# Designing a minibinder for a Methylobacter KfrB domain-containing protein

Target sequence: MKRRVIVMNGQKIVEAEIAGKWVVEKVSKAKGIKPGIYNLYLAIDADKTQALPGFIVHTDNNNVYQKTNQGLVKYDRTDFDNIGLGER

Starting binder sequence: SLEEEKEQLRESVIVVVRFSVKNPDNMRDMIKEFLEWFSLRQLRLFIELAKEVLEEVKRGEEIVNLDQFPREKVISIIKLAMEVAEEVIREQ

Computed backbone of the complex, before any changes:
């Protein structure tokens, strides 16, 4: 199932493509995310040996998605937690 | 690829219309905020694809995620989006 995030007008909207149509699944506030369309289904697995600058667009149960200057990348949620977000 | 980029930018036109219909009082500012992050190349391609979508709507073609809105409203918003894109180009 293809998913994307739309950030516009201060809102973050998660959509899934169902039968050729984008359907809203979730609406929340766009805290610190630049306006844009972030196609999560096109994210490439991150190279964990390189620290790329960028910002987090979305987190689900399995993945963390980061927009970088080289494109949209994803980290396994477990790997992301292990790399030292650690102030919890 | 260029074709994937065009498809993504065409989707940007559709998204602009969908959000503008729901936010009529703020639509110009919202569109501008969205387009300000586009490169010059992306802005020019957005305008080109917006013109294509506009002509499809004028011909009465059904466009997924747009066909639930009044045609005259969709036309008006696409024209506004092109004007805002040109404004953003001028500011660069």
């Amino acid at each position: 199932m293809k998913r994307r995030v739309i950030v516009m007008n201060g809102q973050k909207i998660v959509e899934a493509e169902i039968a050729g149509k984008w359907v809203v699944e979730k609406v929340s506030k766009a805290k610190g995310i630049k306006p844009g369309i972030y196609n999560l289904y096109l994210a490439i697995d991150a190279d964990k040996t390189q620290a790329l600058p960028g910002f987090i667009v979305h987190t689900d149960n399995n993945n963390v998605y980061q927009k970088t200057n080289q494109g949209l990348v994803k980290y396994d949620r477990t790997d992301f937690d292990n790399i030292g977000l650690g102030e919890r | 690829s260029l074709e994937e980029e065009k498809e993504q930018l065409r989707e940007s036109v559709i998204v602009v219309v969908r959000f503008s219909v729901k936010n009529p009082d703020n639509m110009r500012d919202m569109i501008k905020e969205f387009l300000e992050w586009f490169s010059l190349r992306q802005l020019r391609l957005f305008i080109e694809l917006a013109k294509e979508v506009l002509e499809e709507v004028k011909r009465g073609e059904e466009i997924v995620n747009l066909d639930q809105f009044p045609r005259e409203k969709v036309i008006s918003i696409i024209k506004l989006a092109m004007e805002v894109a040109e404004e953003v180009i001028r500011e660069q």

The target is a KfrB domain-containing protein, or possibly one domain of it, from an unclassified Methylobacter. The binder has 92 residues. All structures and effects on binding described here are computed, not measured.

The site lies mostly on strands, where target Ile6, Met8, Ile13, Gly36 and Ile37 form a nonpolar surface with the loop residue Pro35. The binder covers it with Val15 and Phe19 from helix 1 and Met30, Phe34 and Trp37 from helix 2. Polar binder residues meet target Arg4, Asn9 and Glu15, and a binder loop reaches target Lys21 and Trp22.

## Variant 1: V15Y/F34L

In the starting binder, Val15 rests against target Ile6 and Ile37, while Phe34 covers target Met8, Pro35, Gly36 and Ile37. Enlarging the first and shrinking the second is predicted to be severely damaging.

No reliable bound arrangement emerges. Tyrosine may crowd its neighbours and leucine may leave a gap, but their effects cannot be separated.

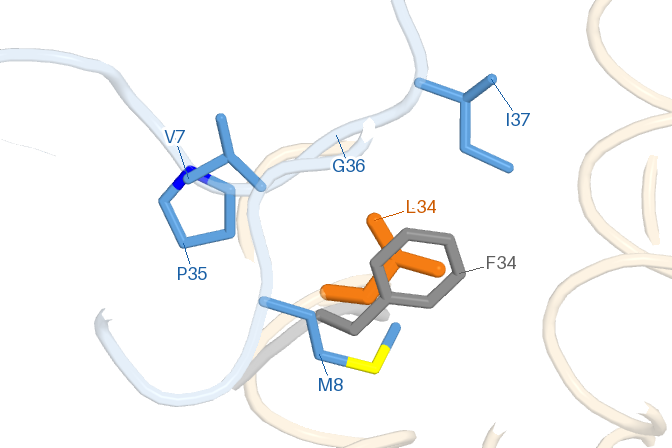
F34L near target Met8, Pro35, Gly36 and Ile37, with the old side chain gray, the new one orange and target residues blue. Here and below, any dashes link polar atoms that lie close in one sampled model; the text follows the consensus of the predictions, so the two can differ.

## Variant 2: E11R

This replacement reverses the charge of binder Glu11, which forms a salt bridge from helix 1 to target Arg4. By the model, the variant is far less likely to bind.

Its position on the target becomes uncertain. A plausible cause is repulsion between two arginines where opposite charges previously attract.

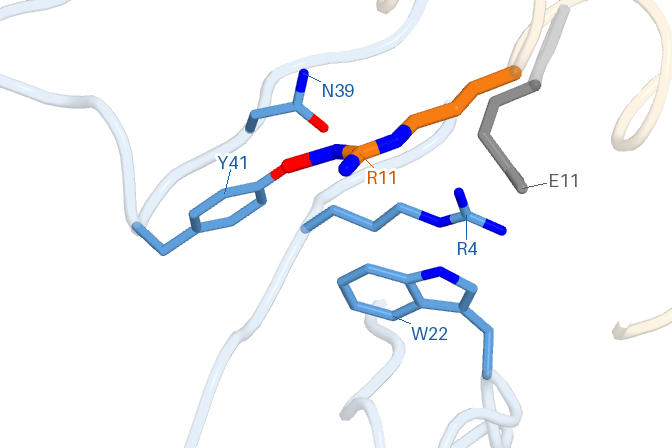
E11R with target Arg4, Trp22, Asn39 and Tyr41.

## Variant 3: S12D/F19M/M30R/F34G

On binder helix 1, Ser12 grazes target Ile37 and Phe19 lies against target Ile6, Met8 and Ile13. On helix 2, Met30 meets target Met8 and Asn9, and Phe34 covers the nonpolar patch. Replacing all four is expected to hurt greatly.

The model cannot settle on a complex. Removing two rings while adding charges near a nonpolar surface probably spoils the packing.

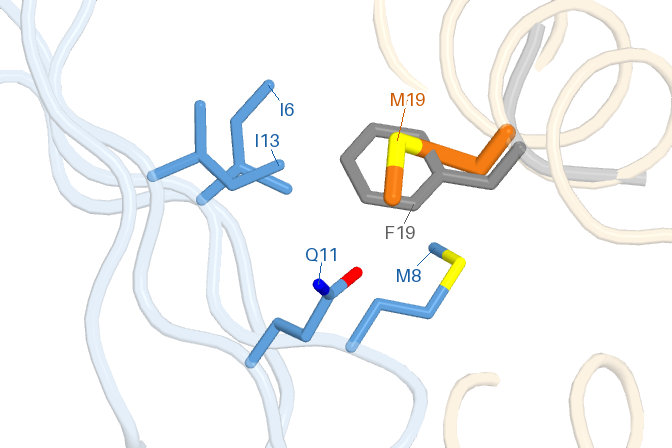
F19M, superimposed on the earlier design's pose, with target Ile6, Met8, Gln11 and Ile13.

## Variant 4: N26P

Binder Asn26, in the loop between helices 1 and 2, hydrogen bonds to target Asn9. Proline is predicted to be tolerated, without advantage, so the starting design stays.

Pro26 only brushes target Asn9, which suggests that this hydrogen bond is dispensable and that the loop accepts a more restricted backbone.

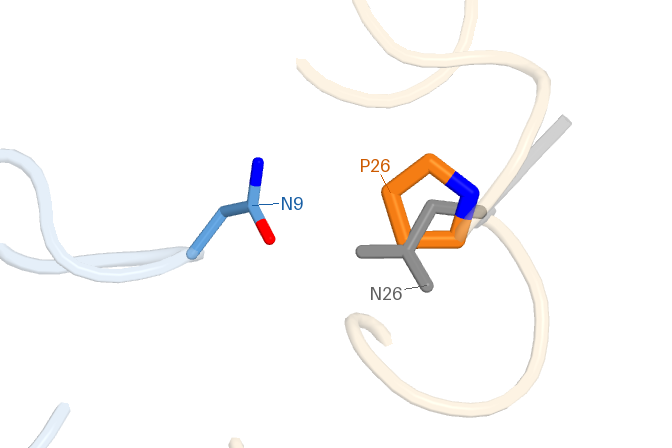
N26P beside target Asn9.

## Variant 5: F34H

Histidine replaces binder Phe34, the ring spanning target Met8, Pro35, Gly36 and Ile37. This single change is expected to hurt badly.

His34 keeps target Met8 and Gly36 but loses the other two. Its ring is smaller and polar, and burying its nitrogens without hydrogen-bond partners is probably costly.

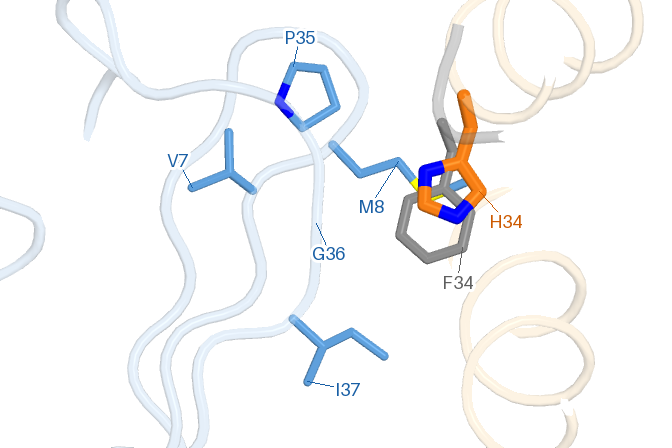
F34H with target Met8, Pro35, Gly36 and Ile37.

## Variant 6: Q8V/F34L

Binder Gln8, on helix 1, lightly touches target Asn39 and Leu42, while Phe34 sits on the nonpolar patch. The double replacement is predicted to be damaging.

Val8 remains peripheral, Leu34 packs against only target Met8 and Gly36, and binder Trp37 loses target Pro35. Leucine seems to cover less surface than the flat ring, although Q8V may contribute.

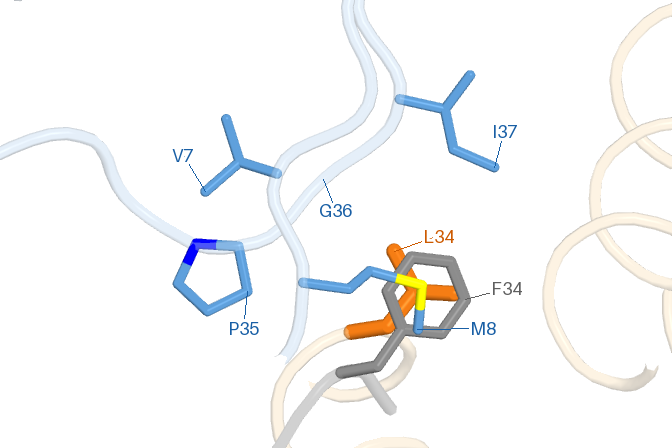
F34L among target Val7, Met8, Pro35, Gly36 and Ile37.

## Variant 7: F34V

Here valine takes over from binder Phe34, which contacts target Met8 and the stretch from Pro35 to Ile37. The model makes this variant less likely to bind.

Val34 reaches only target Met8 and Ile37. Binder Gln8 gains packing against target Leu42, and binder Trp37 trades packing on target Pro35 for a hydrogen bond to its backbone. Valine costs less than histidine, suggesting that both coverage and nonpolar character matter.

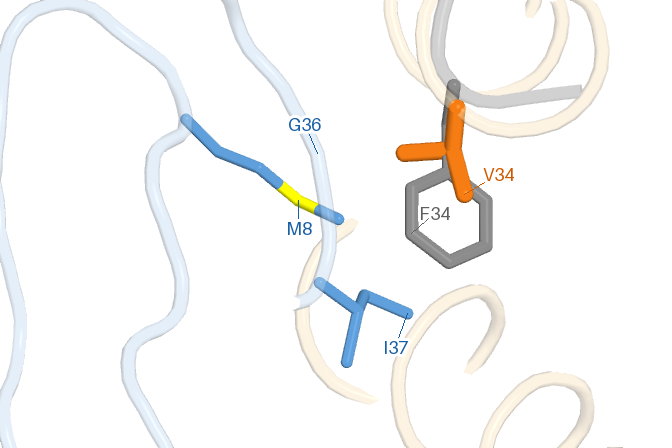
F34V, with the old binder superimposed on the new pose, beside target Met8, Gly36 and Ile37.

## Variant 8: R18Q/F19K/F34I/N65D

Binder Arg18, on helix 1, pairs with target Glu15 but lies near target Arg4. Both binder phenylalanines cover nonpolar surface, and loop residue Asn65 hydrogen bonds to the backbone of target Trp22. Together these replacements are expected to hurt.

The binder shifts. Its Gln18 hydrogen bonds to target Arg4, Lys19 pairs with target Glu15, Ile34 meets target Gly36 and Ile37, and Asp65 approaches the like-charged target Glu17. New contacts form early in helix 1, but binder Glu11 loses its salt bridge and Asn23 its hydrogen bond. The gains apparently fail to offset these losses and the reduced aromatic packing.

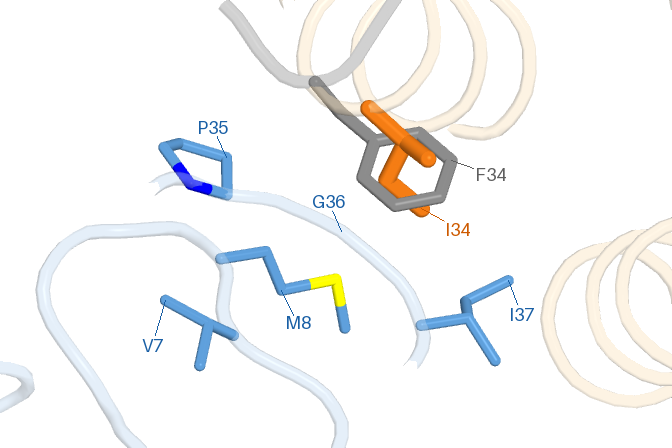
F34I with target Met8, Pro35, Gly36 and Ile37.

## Variant 9: L9A

Binder Leu9, on helix 1, has no persistent contact with the target. Alanine is predicted to be advantageous, and this variant becomes the best design so far.

Ala9 makes no lasting contact either, so the interface does not explain the gain. Alanine's strong preference for helices is one possibility.

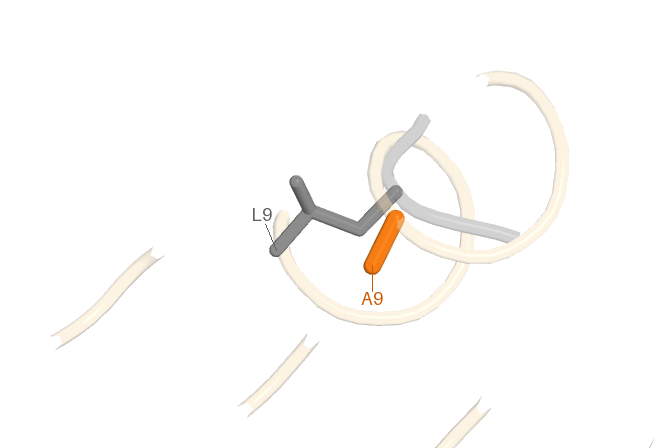
L9A, with no target residue near enough to be drawn.

## Variant 10: E11S/M30I

Binder Glu11 pairs with target Arg4, and binder Met30 lies against target Met8 and Asn9. With both replaced, the design is about as likely to bind, by the model, and neither change is kept.

Ile30 retains both partners, while Ser11 loses the salt bridge. Binder Gln8 gains a hydrogen bond to target Asn39, and binder Asn26 loses its bond to target Asn9. The salt bridge seems dispensable here, so the damage from E11R more likely reflects arginine's charge or bulk.

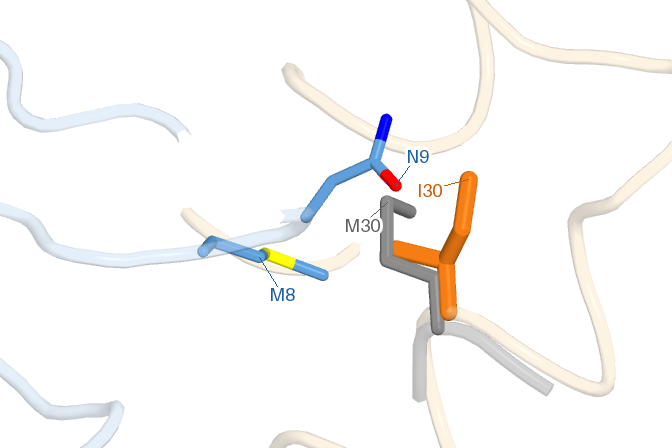
M30I beside target Met8 and Asn9.

## Variant 11: F19Y/E33H/F34M/N65Q

These replacements alter the binder's two phenylalanines on the nonpolar surface, its Glu33 against target Pro35, and its Asn65 at the backbone of target Trp22. The combination is predicted to be highly damaging.

No dependable complex is available to explain why. Losing the Phe34 ring fits the earlier pattern, but the other changes may share responsibility.

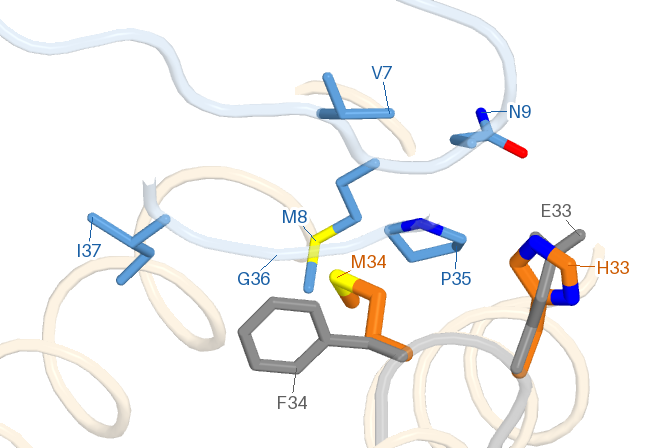
F34M and E33H, superimposed on the earlier design's pose, with target Met8, Asn9, Pro35, Gly36 and Ile37.

## Variant 12: M30S/W37E

Two large side chains on binder helix 2 change: Met30, against target Met8 and Asn9, and Trp37, against target Lys34 and Pro35. The pair is expected to help and joins L9A in the best design so far.

Ser30 hydrogen bonds to target Asn9, and Glu37 keeps both of tryptophan's partners, although binder Phe19 loses target Met8. Polar residues may suit this edge, with glutamate complementing the target lysine even though no salt bridge appears. Neither replacement can be credited alone.

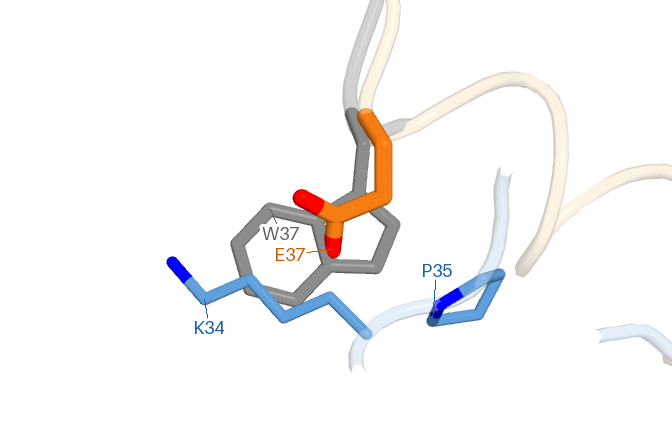
W37E beside target Lys34 and Pro35.

## Variant 13: V16K/S20A/S30A/F34V

Binder Val16 and Ser20, on helix 1, graze target Met8. Binder Ser30 bonds to target Asn9, and Phe34 covers the nonpolar patch. By the model, replacing them makes binding much less likely.

The binder has no clear placement. F34V already hurts alone, and putting lysine near nonpolar surface while removing the Ser30 hydroxyl may add to the cost.

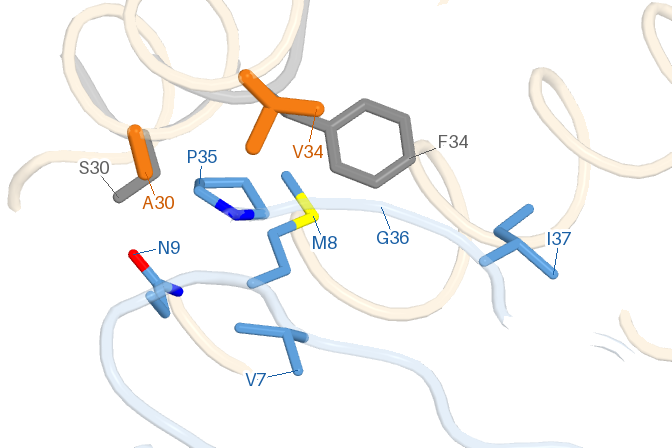
F34V and S30A, superimposed on the earlier design's pose, with target Met8, Asn9, Pro35, Gly36 and Ile37.

## Variant 14: R18E/D67E/Q68E/Q92R

Binder Arg18 sits near both target Glu15 and Arg4, while the binder's loop residues Asp67, Gln68 and Gln92 lack stable target contacts. This set is predicted to be advantageous, and all four replacements enter the best design so far.

Glu67 and Glu68 both form salt bridges with target Lys21, and Arg92 still has no stable partner. Glu18 escapes the repulsion from target Arg4 but trades a salt bridge for a like charge at target Glu15. Binder Glu11 gains target Ile37 and Asn39, while binder Phe19 regains target Met8 and loses Ile6. The loop's salt bridges are a plausible source of the gain, though no variant isolates them.

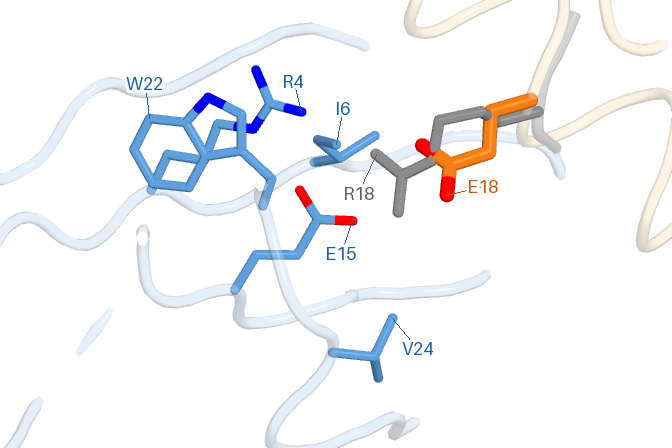
R18E with target Arg4, Ile6, Glu15, Trp22 and Val24.

## Variant 15: F19Y/S30V/E37S/V64P

Binder Phe19 now touches target Met8, Asn9, Gln11 and Ile13. Binder Ser30 bonds to target Asn9, Glu37 meets target Lys34 and Pro35, and loop residue Val64 leans on target Lys21. Replacing them is expected to make little difference, and the set is not carried forward.

Tyr19 packs against target Ile6 and Ile13 and hydrogen bonds to target Glu15. Val30 meets target Met8 and Asn9, and Ser37 bonds to the backbone of target Pro35. Pro64 makes only faint contact, and binder Asn23 loses its bond to target Gln11. Gains and losses probably balance.

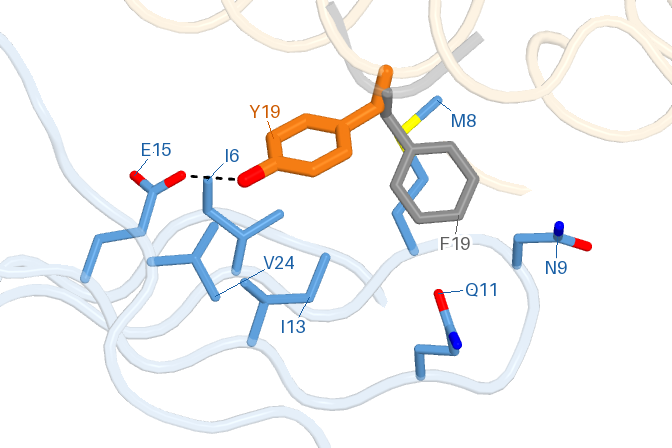
F19Y with target Ile6, Met8, Asn9, Gln11, Ile13 and Glu15.

## Variant 16: E37Y/N65W

Binder Glu37 lies against target Lys34 and Pro35, while binder Asn65 packs against target Trp22 and bonds to its backbone. Aromatic residues at both positions are expected to hurt severely.

Tyr37 keeps the same partners. Trp65 still touches target Trp22 but loses the hydrogen bond, and binder Glu68 loses its salt bridge. Since position 37 accommodates tryptophan in the starting design, disruption of the loop seems the likelier cause.

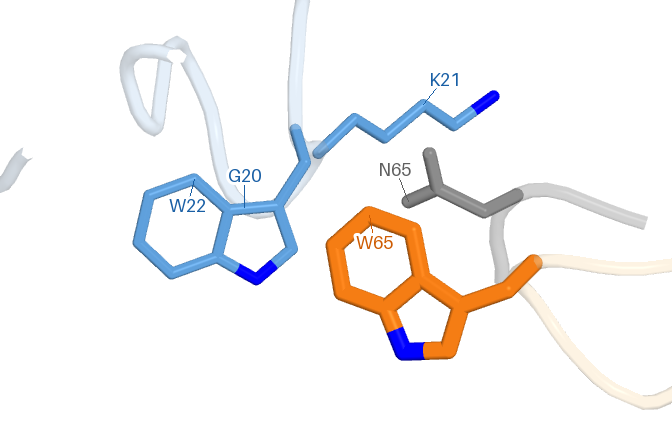
N65W beside target Gly20, Lys21 and Trp22.

## Variant 17: S20Y/D25S/S30A/F34I

Binder Ser20 and loop residue Asp25 skim target Met8 and Asn9, respectively. Binder Ser30 bonds to that asparagine, and Phe34 spans its usual patch. The variant is far less likely to bind, by the model.

Tyr20 and Ser25 offer little contact. Ala30 meets target Met8 but loses the hydrogen bond, and Ile34 misses target Ile37. Binder Glu11 also loses target Ile37 and Asn39, and Phe19 loses target Gln11, suggesting a poorer fit along both helices.

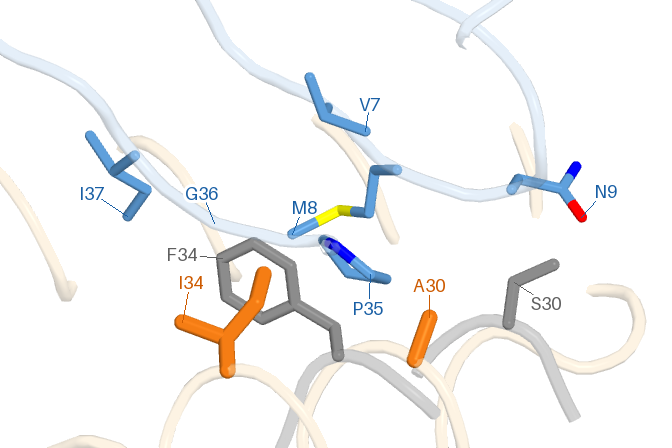
F34I and S30A with target Met8, Asn9, Pro35, Gly36 and Ile37.

## Variant 18: E33K

Binder Glu33, on helix 2, rests against target Pro35. Reversing its charge is predicted to be tolerated, leaving the best design so far unchanged.

Lys33 scarcely reaches the proline. With no salt bridge at stake, charge probably matters little here.

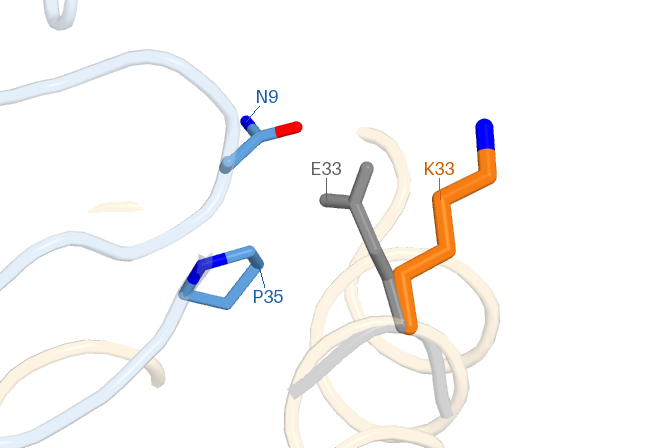
E33K near target Asn9 and Pro35.

## The resulting design

The best design overall is variant 14, carrying L9A/R18E/M30S/W37E/D67E/Q68E/Q92R. By the model, it is far more likely to bind than the starting design, and its interface is predicted with confidence.

Final binder sequence: SLEEEKEQARESVIVVVEFSVKNPDNMRDSIKEFLEEFSLRQLRLFIELAKEVLEEVKRGEEIVNLEEFPREKVISIIKLAMEVAEEVIRER

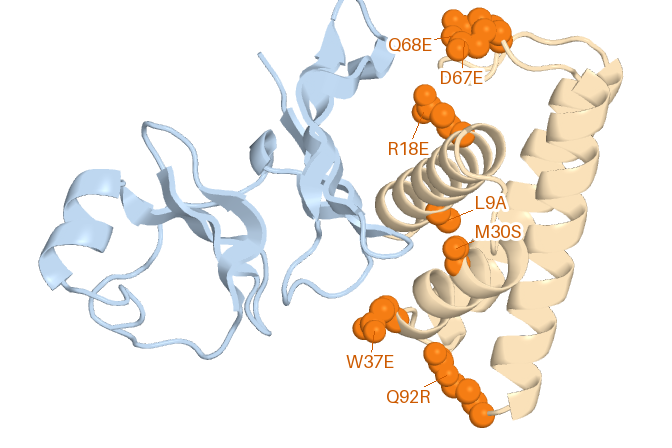
The final complex, with the target pale blue, the binder pale orange and side chains that differ from the start as orange spheres.

## What this target wants

The predictions favor a nonpolar centre built from binder Val15, Phe19 and especially Phe34, whose ring spans target Met8, Pro35, Gly36 and Ile37. Every variant replacing Phe34 fares worse, including both single replacements. Tyrosine at binder position 19 is tolerated in one combination.

Around this centre, they favor polar binder residues: Glu11 near target Arg4, Ser30 at target Asn9 together with Glu37 near target Lys34, Asn65 at the backbone of target Trp22, and Glu67 and Glu68 beside target Lys21. Most of this evidence comes from combined replacements, and positions 11, 30 and 37 also accept some alternatives. Binder positions 26 and 33 appear permissive, and alanine is favored at position 9 without steady target contact.

The predictions argue against smaller or polar side chains at binder position 34, arginine at position 11 and, less certainly, a bulky replacement for Asn65 that sacrifices its hydrogen bond.